An arginine near the start of the target chain offers a binder two things at once: a positive charge to pair with and a long hydrocarbon stem to lie against. The target is a four-helix bundle protein from Verrucomicrobiota, and the binder was an 86-residue miniprotein. Nothing was tested in the laboratory; all structures and effects on binding were computed.

Target sequence: MPLVADFRFENLEVWKMATEIGHRVADLADRIASEGKTSYADRLRSESLSISSILAAGSAYPTKLEFSEFVGRARAATLELANLIIFFAERELLSEAEEAELVNMLKRESKMLDNFRQSLERAERSEAAVA

Starting binder: MSAAEKIKAEAAEIKRRFLAGEIDADEAAAAAQILQMFGVEGIDEPPEVKERIRRFLDEFLEEIRRLAEERRERERERERERERER

Predicted starting complex, target first:
């Protein structure tokens, strides 16, 4: 396995977790599509990519404060995906066990993103104070 | 201090704080990731020096992750041992 990532965002734990969630939700979407509910599946696929996409885009910005804003947006996307999973479970598109597993992953991701956002903001304040 | 010396000092401080219990594994990993992402920004150094610093920071991040996992493993081992002695 490569020991050095090509892009800086590939080393982020929050991005790695986001991609794991994305793969799990994409698998769910594939099953839903095979059952004839293509528009629901397309919605899930789009939302499953939002978290990691926002993090990747945010990593292009040169300051910690700018990046922290994108990390906050990624957390919002995580909560939107959780809302969608709960709704689809109520529509019986996935089992209670599948729902519990995905919601637990999303809760963990939301916590990790908020912690990372706070760490970025703390690092910005510390750098400014030293200057 | 040179840019490389400042970066190494910052990495050493992260590691010191983690080993001393002042920050937990998640905090240490976040600090290492932030240093890896932003540590070389704006440094006025030749490309080969910047690349050497980037390699150092990549290796440092992996070191912090290993140390964090070793601490979690030791904590799991102590917990199992306490359960056996009850």
């Amino acid at each position: 396995m490569p020991l050095v990532a090509d892009f800086r965002f590939e080393n982020l734990e929050v991005w790695k977790m986001a991609t794991e969630i994305g793969h799990r939700v994409a698998d769910l979407a594939d099953r839903i599509a095979s059952e004839g509910k293509t528009s629901y599946a397309d919605r899930l696929r789009s939302e499953s990519l939002s978290i990691s996409s926002i993090l990747a885009a945010g990593s292009a910005y040169p300051t910690k404060l700018e990046f922290s804003e994108f990390v906050g947006r990624a957390r919002a996307a995580t909560l939107e995906l959780a809302n969608l999973i709960i709704f689809f479970a109520e529509r019986e598109l996935l089992s209670e066990a599948e729902e519990a597993e995905l919601v637990n992953m999303l809760k963990r991701e939301s916590k990790m993103l908020d912690n990372f956002r706070q760490s970025l903001e703390r690092a910005e304040r510390s750098e400014a104070a030293v200057a | 201090m040179s840019a490389a010396e400042k970066i190494k000092a910052e990495a050493a401080e992260i590691k010191r704080r983690f080993l001393a219990g002042e920050i937990d594994a998640d905090e240490a990993a976040a600090a290492a990731q932030i240093l890896q992402m932003f540590g070389v920004e704006g440094i006025d150094e030749p490309p080969e020096v910047k690349e050497r610093i980037r390699r150092f920071l990549d290796e440092f991040l992996e070191e912090i992750r290993r140390l964090a996992e070793e601490r979690r493993e030791r904590e799991r081992e102590r917990e199992r041992e306490r359960e056996r002695e009850r």

That arginine, target R8, met M37 and E41 of the binder's second helix. On the same helix, Q33 rested on target L12, I34 sat among target K64, F116, S119 and L120, and F38 lay against target T63, K64 and F67. From the third helix, R65 formed a salt bridge with target E13. Mutations below always refer to the binder, and each variant was built on the best design so far, the current lead.

For Q33N/L61H, the predicted consequence for complex formation was a gain. The shorter N33 still rested on target L12 and added hydrogen bonds to the backbone of target N11 and E13. Where L61 had only grazed target N11, H61 lay against target E13 and hydrogen-bonded to it. Binder D26 also gained a salt bridge with target R108. The new polar contacts plausibly helped, though neither mutation was tested alone. Both were carried forward.

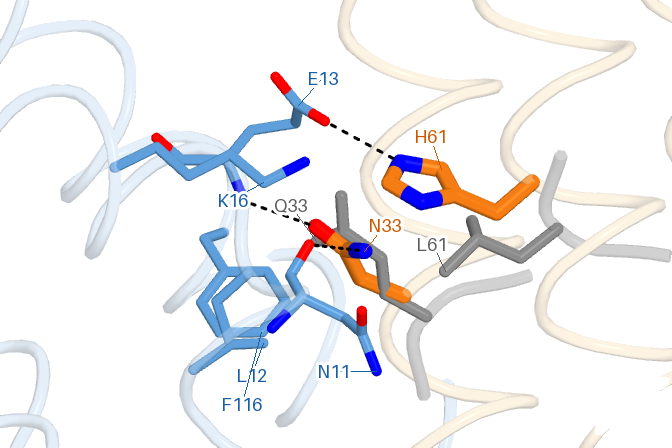
Q33N/L61H near target N11, L12 and E13, with old side chains in gray, new ones in orange and target residues in blue. The close-ups each come from a single predicted structure, whose polar contacts are dashed; only those that persist from model to model count as bonds in the text.

Set against the current lead, N33A/M37L was predicted to bind about the same. Alanine gave up both hydrogen bonds to the target backbone, and leucine kept contact with target R8 and F67 but lost L12 and S59. Binder R65 picked up a hydrogen bond to the backbone of target N11, which may have compensated in part. The lead stayed as it was.

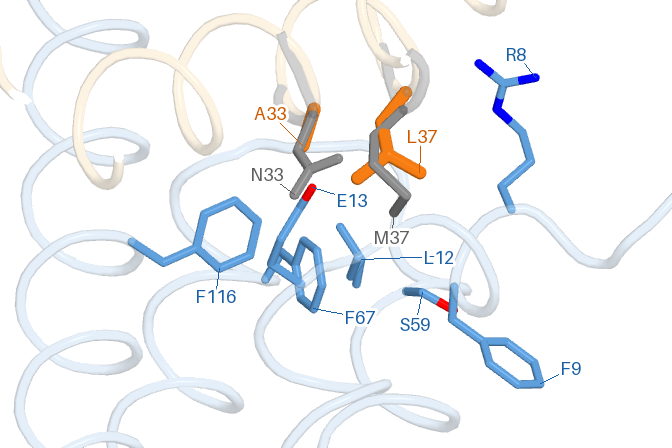
N33A/M37L with target R8, L12, S59 and F67.

The A31Q/E41D variant probably bound the target better, according to the model. A31 had made no steady contact, and Q31 only brushed target S119. D41, one carbon shorter than glutamate, lost the packing and salt bridge with target R8 in this structure. Elsewhere, binder E27 gained a hydrogen bond to target S119, and N33 reached target F116. The mutated residues' own contacts did not explain the gain, but both joined the lead.

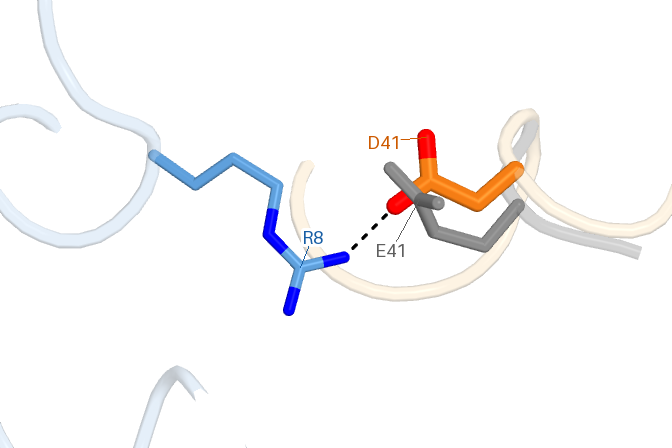
E41D beside target R8.

The computed effect of A30W/H61R on binding was severely detrimental. The binder could not be placed reliably, so there were no new contacts to inspect. A30 had sat against target F116, where a bulky indole may not have fitted, and H61 had hydrogen-bonded to target E13. Either mutation could have been responsible.

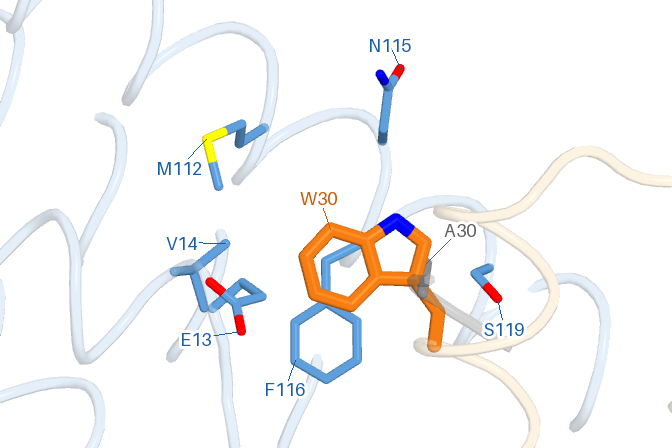
A30W among target M112, N115, F116 and S119.

M37E/F38D brought a large predicted loss in complex formation, and no trustworthy binding arrangement emerged. M37 had covered target R8, L12, S59 and F67, while F38 had covered target T63, K64 and F67. Acids might seem suitable beside arginine and lysine, but these contacts had been packing contacts, and pulling two carboxylates out of water to replace them was probably costly.

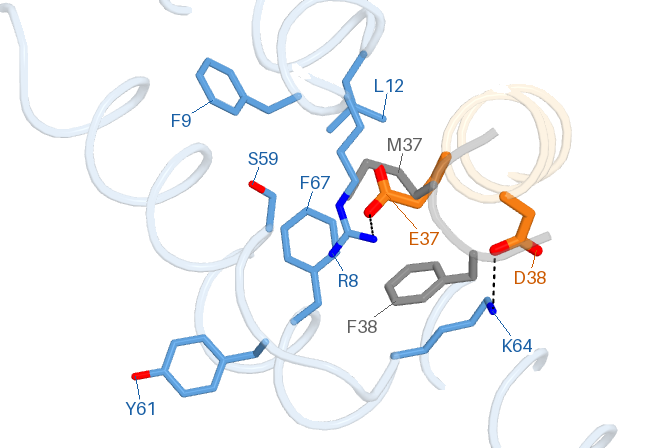
M37E/F38D facing target R8, L12, K64 and F67.

Compared with the current lead, N33R/H61F was expected to bind far more weakly. R33 formed a salt bridge with target E13, but lost the bond to that residue's backbone, left target L12 and F116, and approached the like charge of target K16. F61 touched target E13 without hydrogen-bonding to it. One new ion pair apparently could not offset these changes.

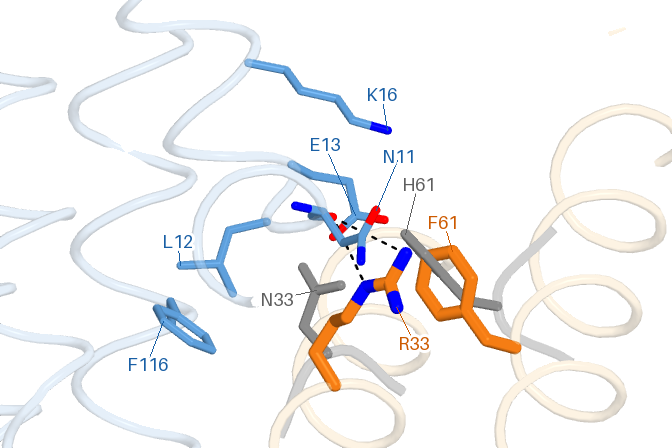
N33R/H61F around target N11, L12, E13 and K16.

The F38Y/H61I variant was modelled as a probable improvement in binding. Y38 stayed against target T63 and K64 but lost F67, and I61 lay on target E13 without histidine's hydrogen bond. These contacts offered no clear reason for a gain, although tyrosine's hydroxyl may have suited a partly exposed position. This variant became the current lead.

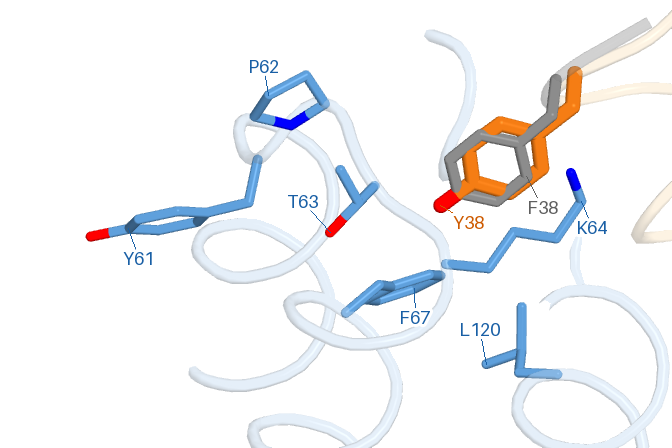
F38Y alongside target T63, K64 and F67.

The predicted effect of E27R/D58Q on binding was detrimental. E27 had hydrogen-bonded to target S119 and paired with target R122. Arginine lost both interactions, settling on target N115 with its positive charge near R122. Since Q58 preserved the hydrogen bond that D58 had made to target N11, the charge reversal was the likelier cause.

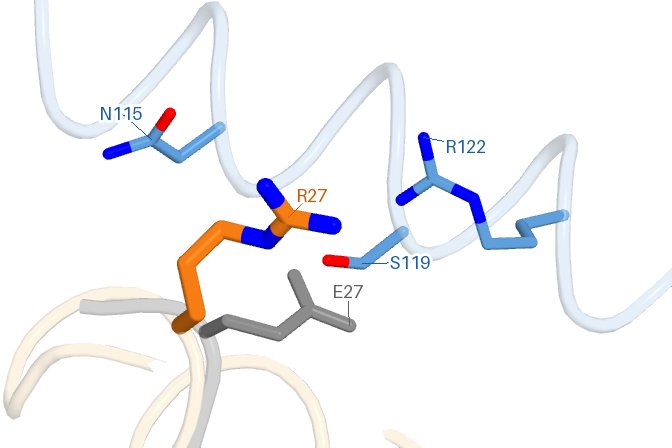
E27R with target N115, S119 and R122.

For E48H/I61Y, the modelled consequence was a large loss in binding. H48 no longer held contact with target M1. Y61 looked well connected, with hydrogen bonds to target E13, K16 and the backbone of N11. However, binder D26 lost its backbone hydrogen bond with target N115, and binder R65 and R72 ended up near target K16 and R108, respectively. Accommodating the ring may have disturbed the wider interface, but the variant did not separate the two mutations.

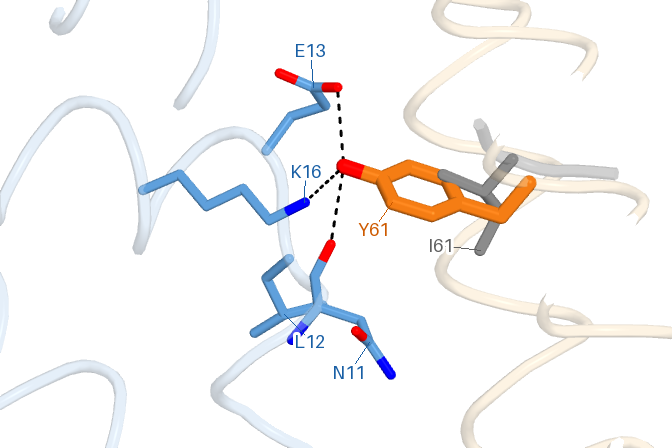
I61Y near target N11, E13 and K16, with the old binder laid onto the new pose.

Next to the current lead, A29Y/Y38Q was predicted to bind much more weakly, and its position on the target was unresolved. A29 had only skimmed target E13, so tyrosine added considerable bulk at the margin of the interface. Glutamine removed the ring that had rested on target T63 and K64. Crowding, lost packing or both could have accounted for the result.

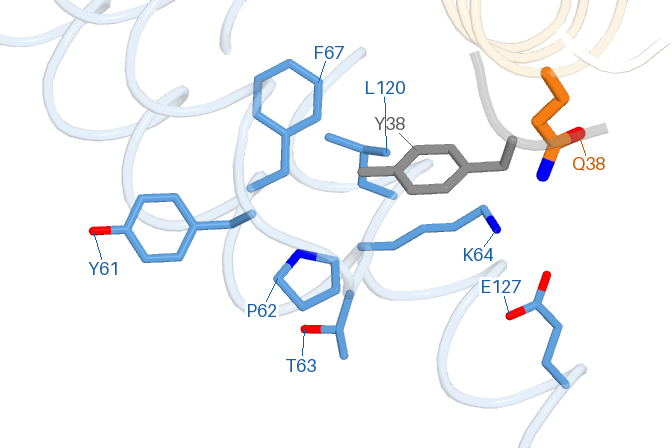
Y38Q amid target T63, K64, F67 and L120.

The A29L/Y38E variant probably bound far worse, by the model's estimate. L29 made contact with target E13. E38 formed a salt bridge with target K64, but lost target T63 and came close to the negative target E127. The binder shifted, and M37 lost its hold on target R8 and S59. This suggested that a ring at position 38 helped seat the helix in a way that a charge pair could not.

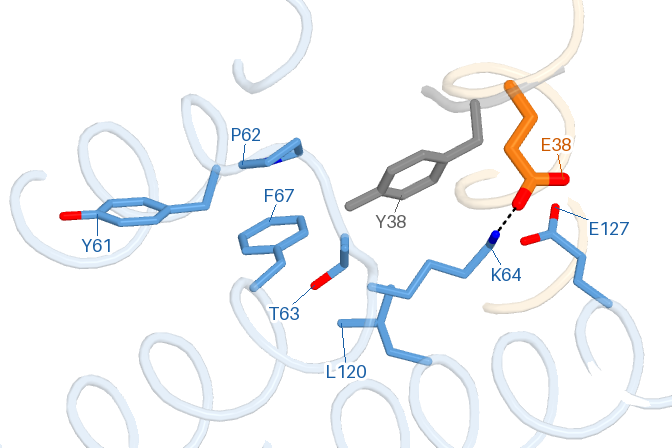
Y38E with target T63, K64 and E127.

The effect of I34F/M37Y on predicted binding was strongly unfavorable, leaving no dependable model of the complex. I34 had nestled among target K64, F116, S119 and L120, and the flexible M37 had stretched across target R8, L12, S59 and F67. Two rigid aromatic rings were probably more than these neighboring spaces could accept.

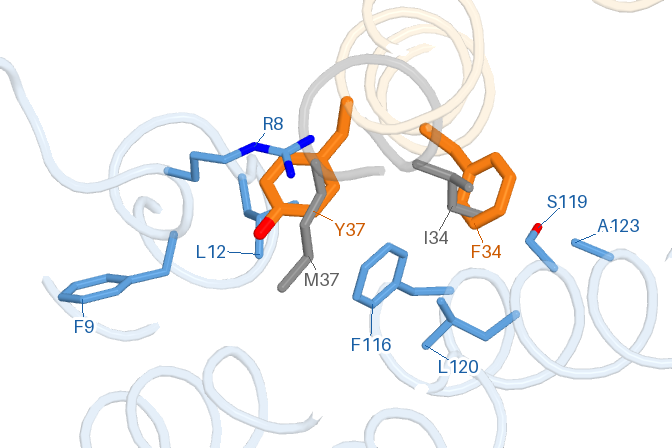
I34F/M37Y against target R8, L12, F116 and L120.

M37H/Y38D led to a steep computed loss in complex formation. H37 packed against and hydrogen-bonded to target R8, but no longer reached target L12, S59 or F67. D38 exchanged the ring's packing for a salt bridge with target K64, near the like charge of target E127. Binder E27 also lost target S119 and R122. Polar contacts again appeared to be poor replacements for broad packing here.

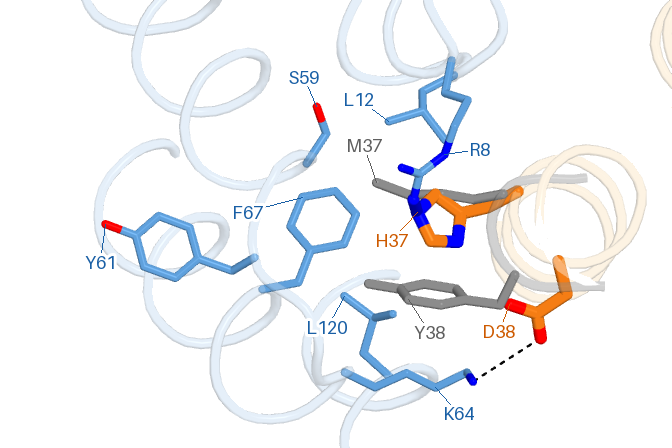
M37H/Y38D near target R8, L12, K64 and F67.

Relative to the current lead, I34A/R65Q was expected to bind far less tightly. Alanine's methyl group scarcely reached target F116, S119 and L120, and missed K64. Q65 replaced the salt bridge to target E13 with a hydrogen bond, while binder D26 and E27 lost their bonds to target N115, S119 and R122. An underfilled hydrophobic patch was a plausible cause, alongside the lost charge pair.

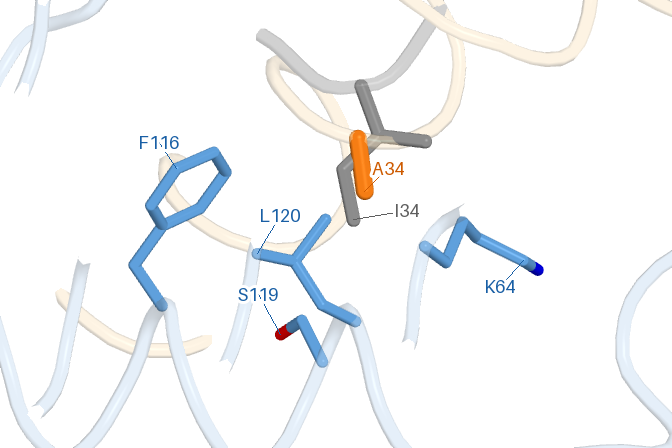
I34A among target K64, F116, S119 and L120.

The I34L/R65H variant probably bound worse, as modelled. Leucine retained target F116, S119 and L120 but lost K64, and H65 made a hydrogen bond to target E13 in place of the salt bridge. Binder M37 lost its backbone hydrogen bond with target R8, and Y38 slipped off target T63. The smaller penalty than with I34A/R65Q was consistent with a need for aliphatic bulk at position 34, although the partner mutations differed too.

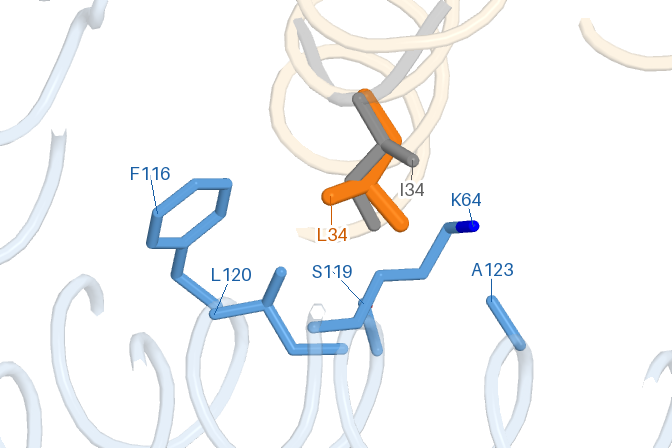
I34L facing target K64, F116, S119 and L120.

The predicted effect of D41A/E51A on binding was neutral. In the current lead's structure, D41 did pack against target R8 and form a salt bridge with it, whereas alanine hardly touched it. A51 gave up only glancing contacts with target A5 and D6. Both acids seemed dispensable, perhaps because water competes well for exposed charges. The lead was unchanged.

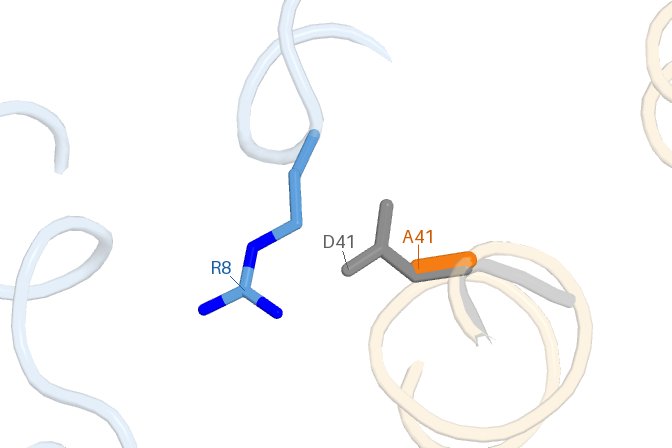
D41A next to target R8.

For D26N/E27Y, the computed consequence for complex formation was a large loss. N26 rested on target M112, without the salt bridge to target R108 or the backbone hydrogen bond with N115. Y27 hydrogen-bonded to target R122, but lost the charge pairing and the bond to target S119. Removing two acids opposite this basic stretch probably cost more than the neutral contacts returned.

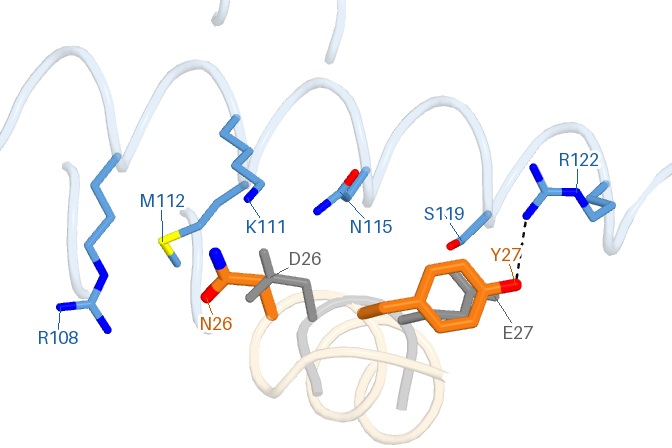
D26N/E27Y with target R108, M112, N115, S119 and R122.

The best design overall was the lead established by F38Y/H61I. It carried A31Q/Q33N/F38Y/E41D/L61I relative to the starting binder and was predicted to bind far better than that design.

Final binder: MSAAEKIKAEAAEIKRRFLAGEIDADEAAAQANILQMYGVDGIDEPPEVKERIRRFLDEFIEEIRRLAEERRERERERERERERER

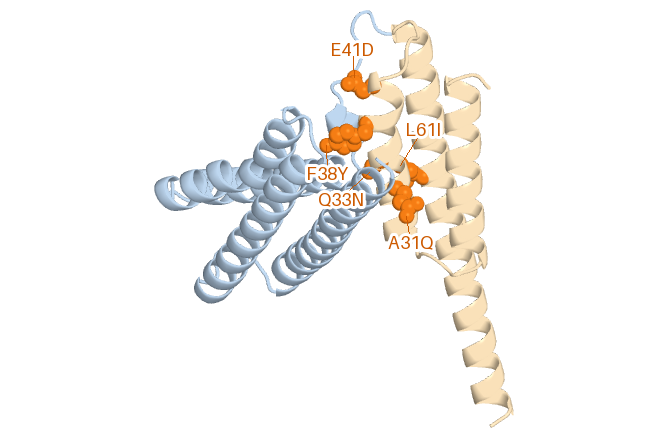
The final complex, with the target in pale blue, the binder in pale orange and side chains that differ from the start as orange spheres.

For this target, the predictions favored a packed center on the binder's second helix: isoleucine at 34 against target F116 and L120, methionine at 37 across target R8, L12 and F67, and an aromatic ring at 38 on target T63 and K64. Leucine at 37 was tolerated in one pairing. Around that center, they favored acids at 26 and 27 facing target R108 and R122, a small residue at 30, and arginine at 65 opposite target E13. Asparagine at 33 and histidine or isoleucine at 61 appeared in improved variants, although the hydrogen bonds at these positions, like the salt bridge at 41, did not seem essential.

Because mutations came in pairs, these individual preferences remained inferences. The predictions disfavored variants with acids at 37 or 38, alanine at 34, aromatic rings at both 34 and 37, tryptophan at 30, arginine at 33, phenylalanine or tyrosine at 61, or no negative charge at 27. Above all, they favored preserving the central packing over trading it for a new salt bridge or hydrogen bond.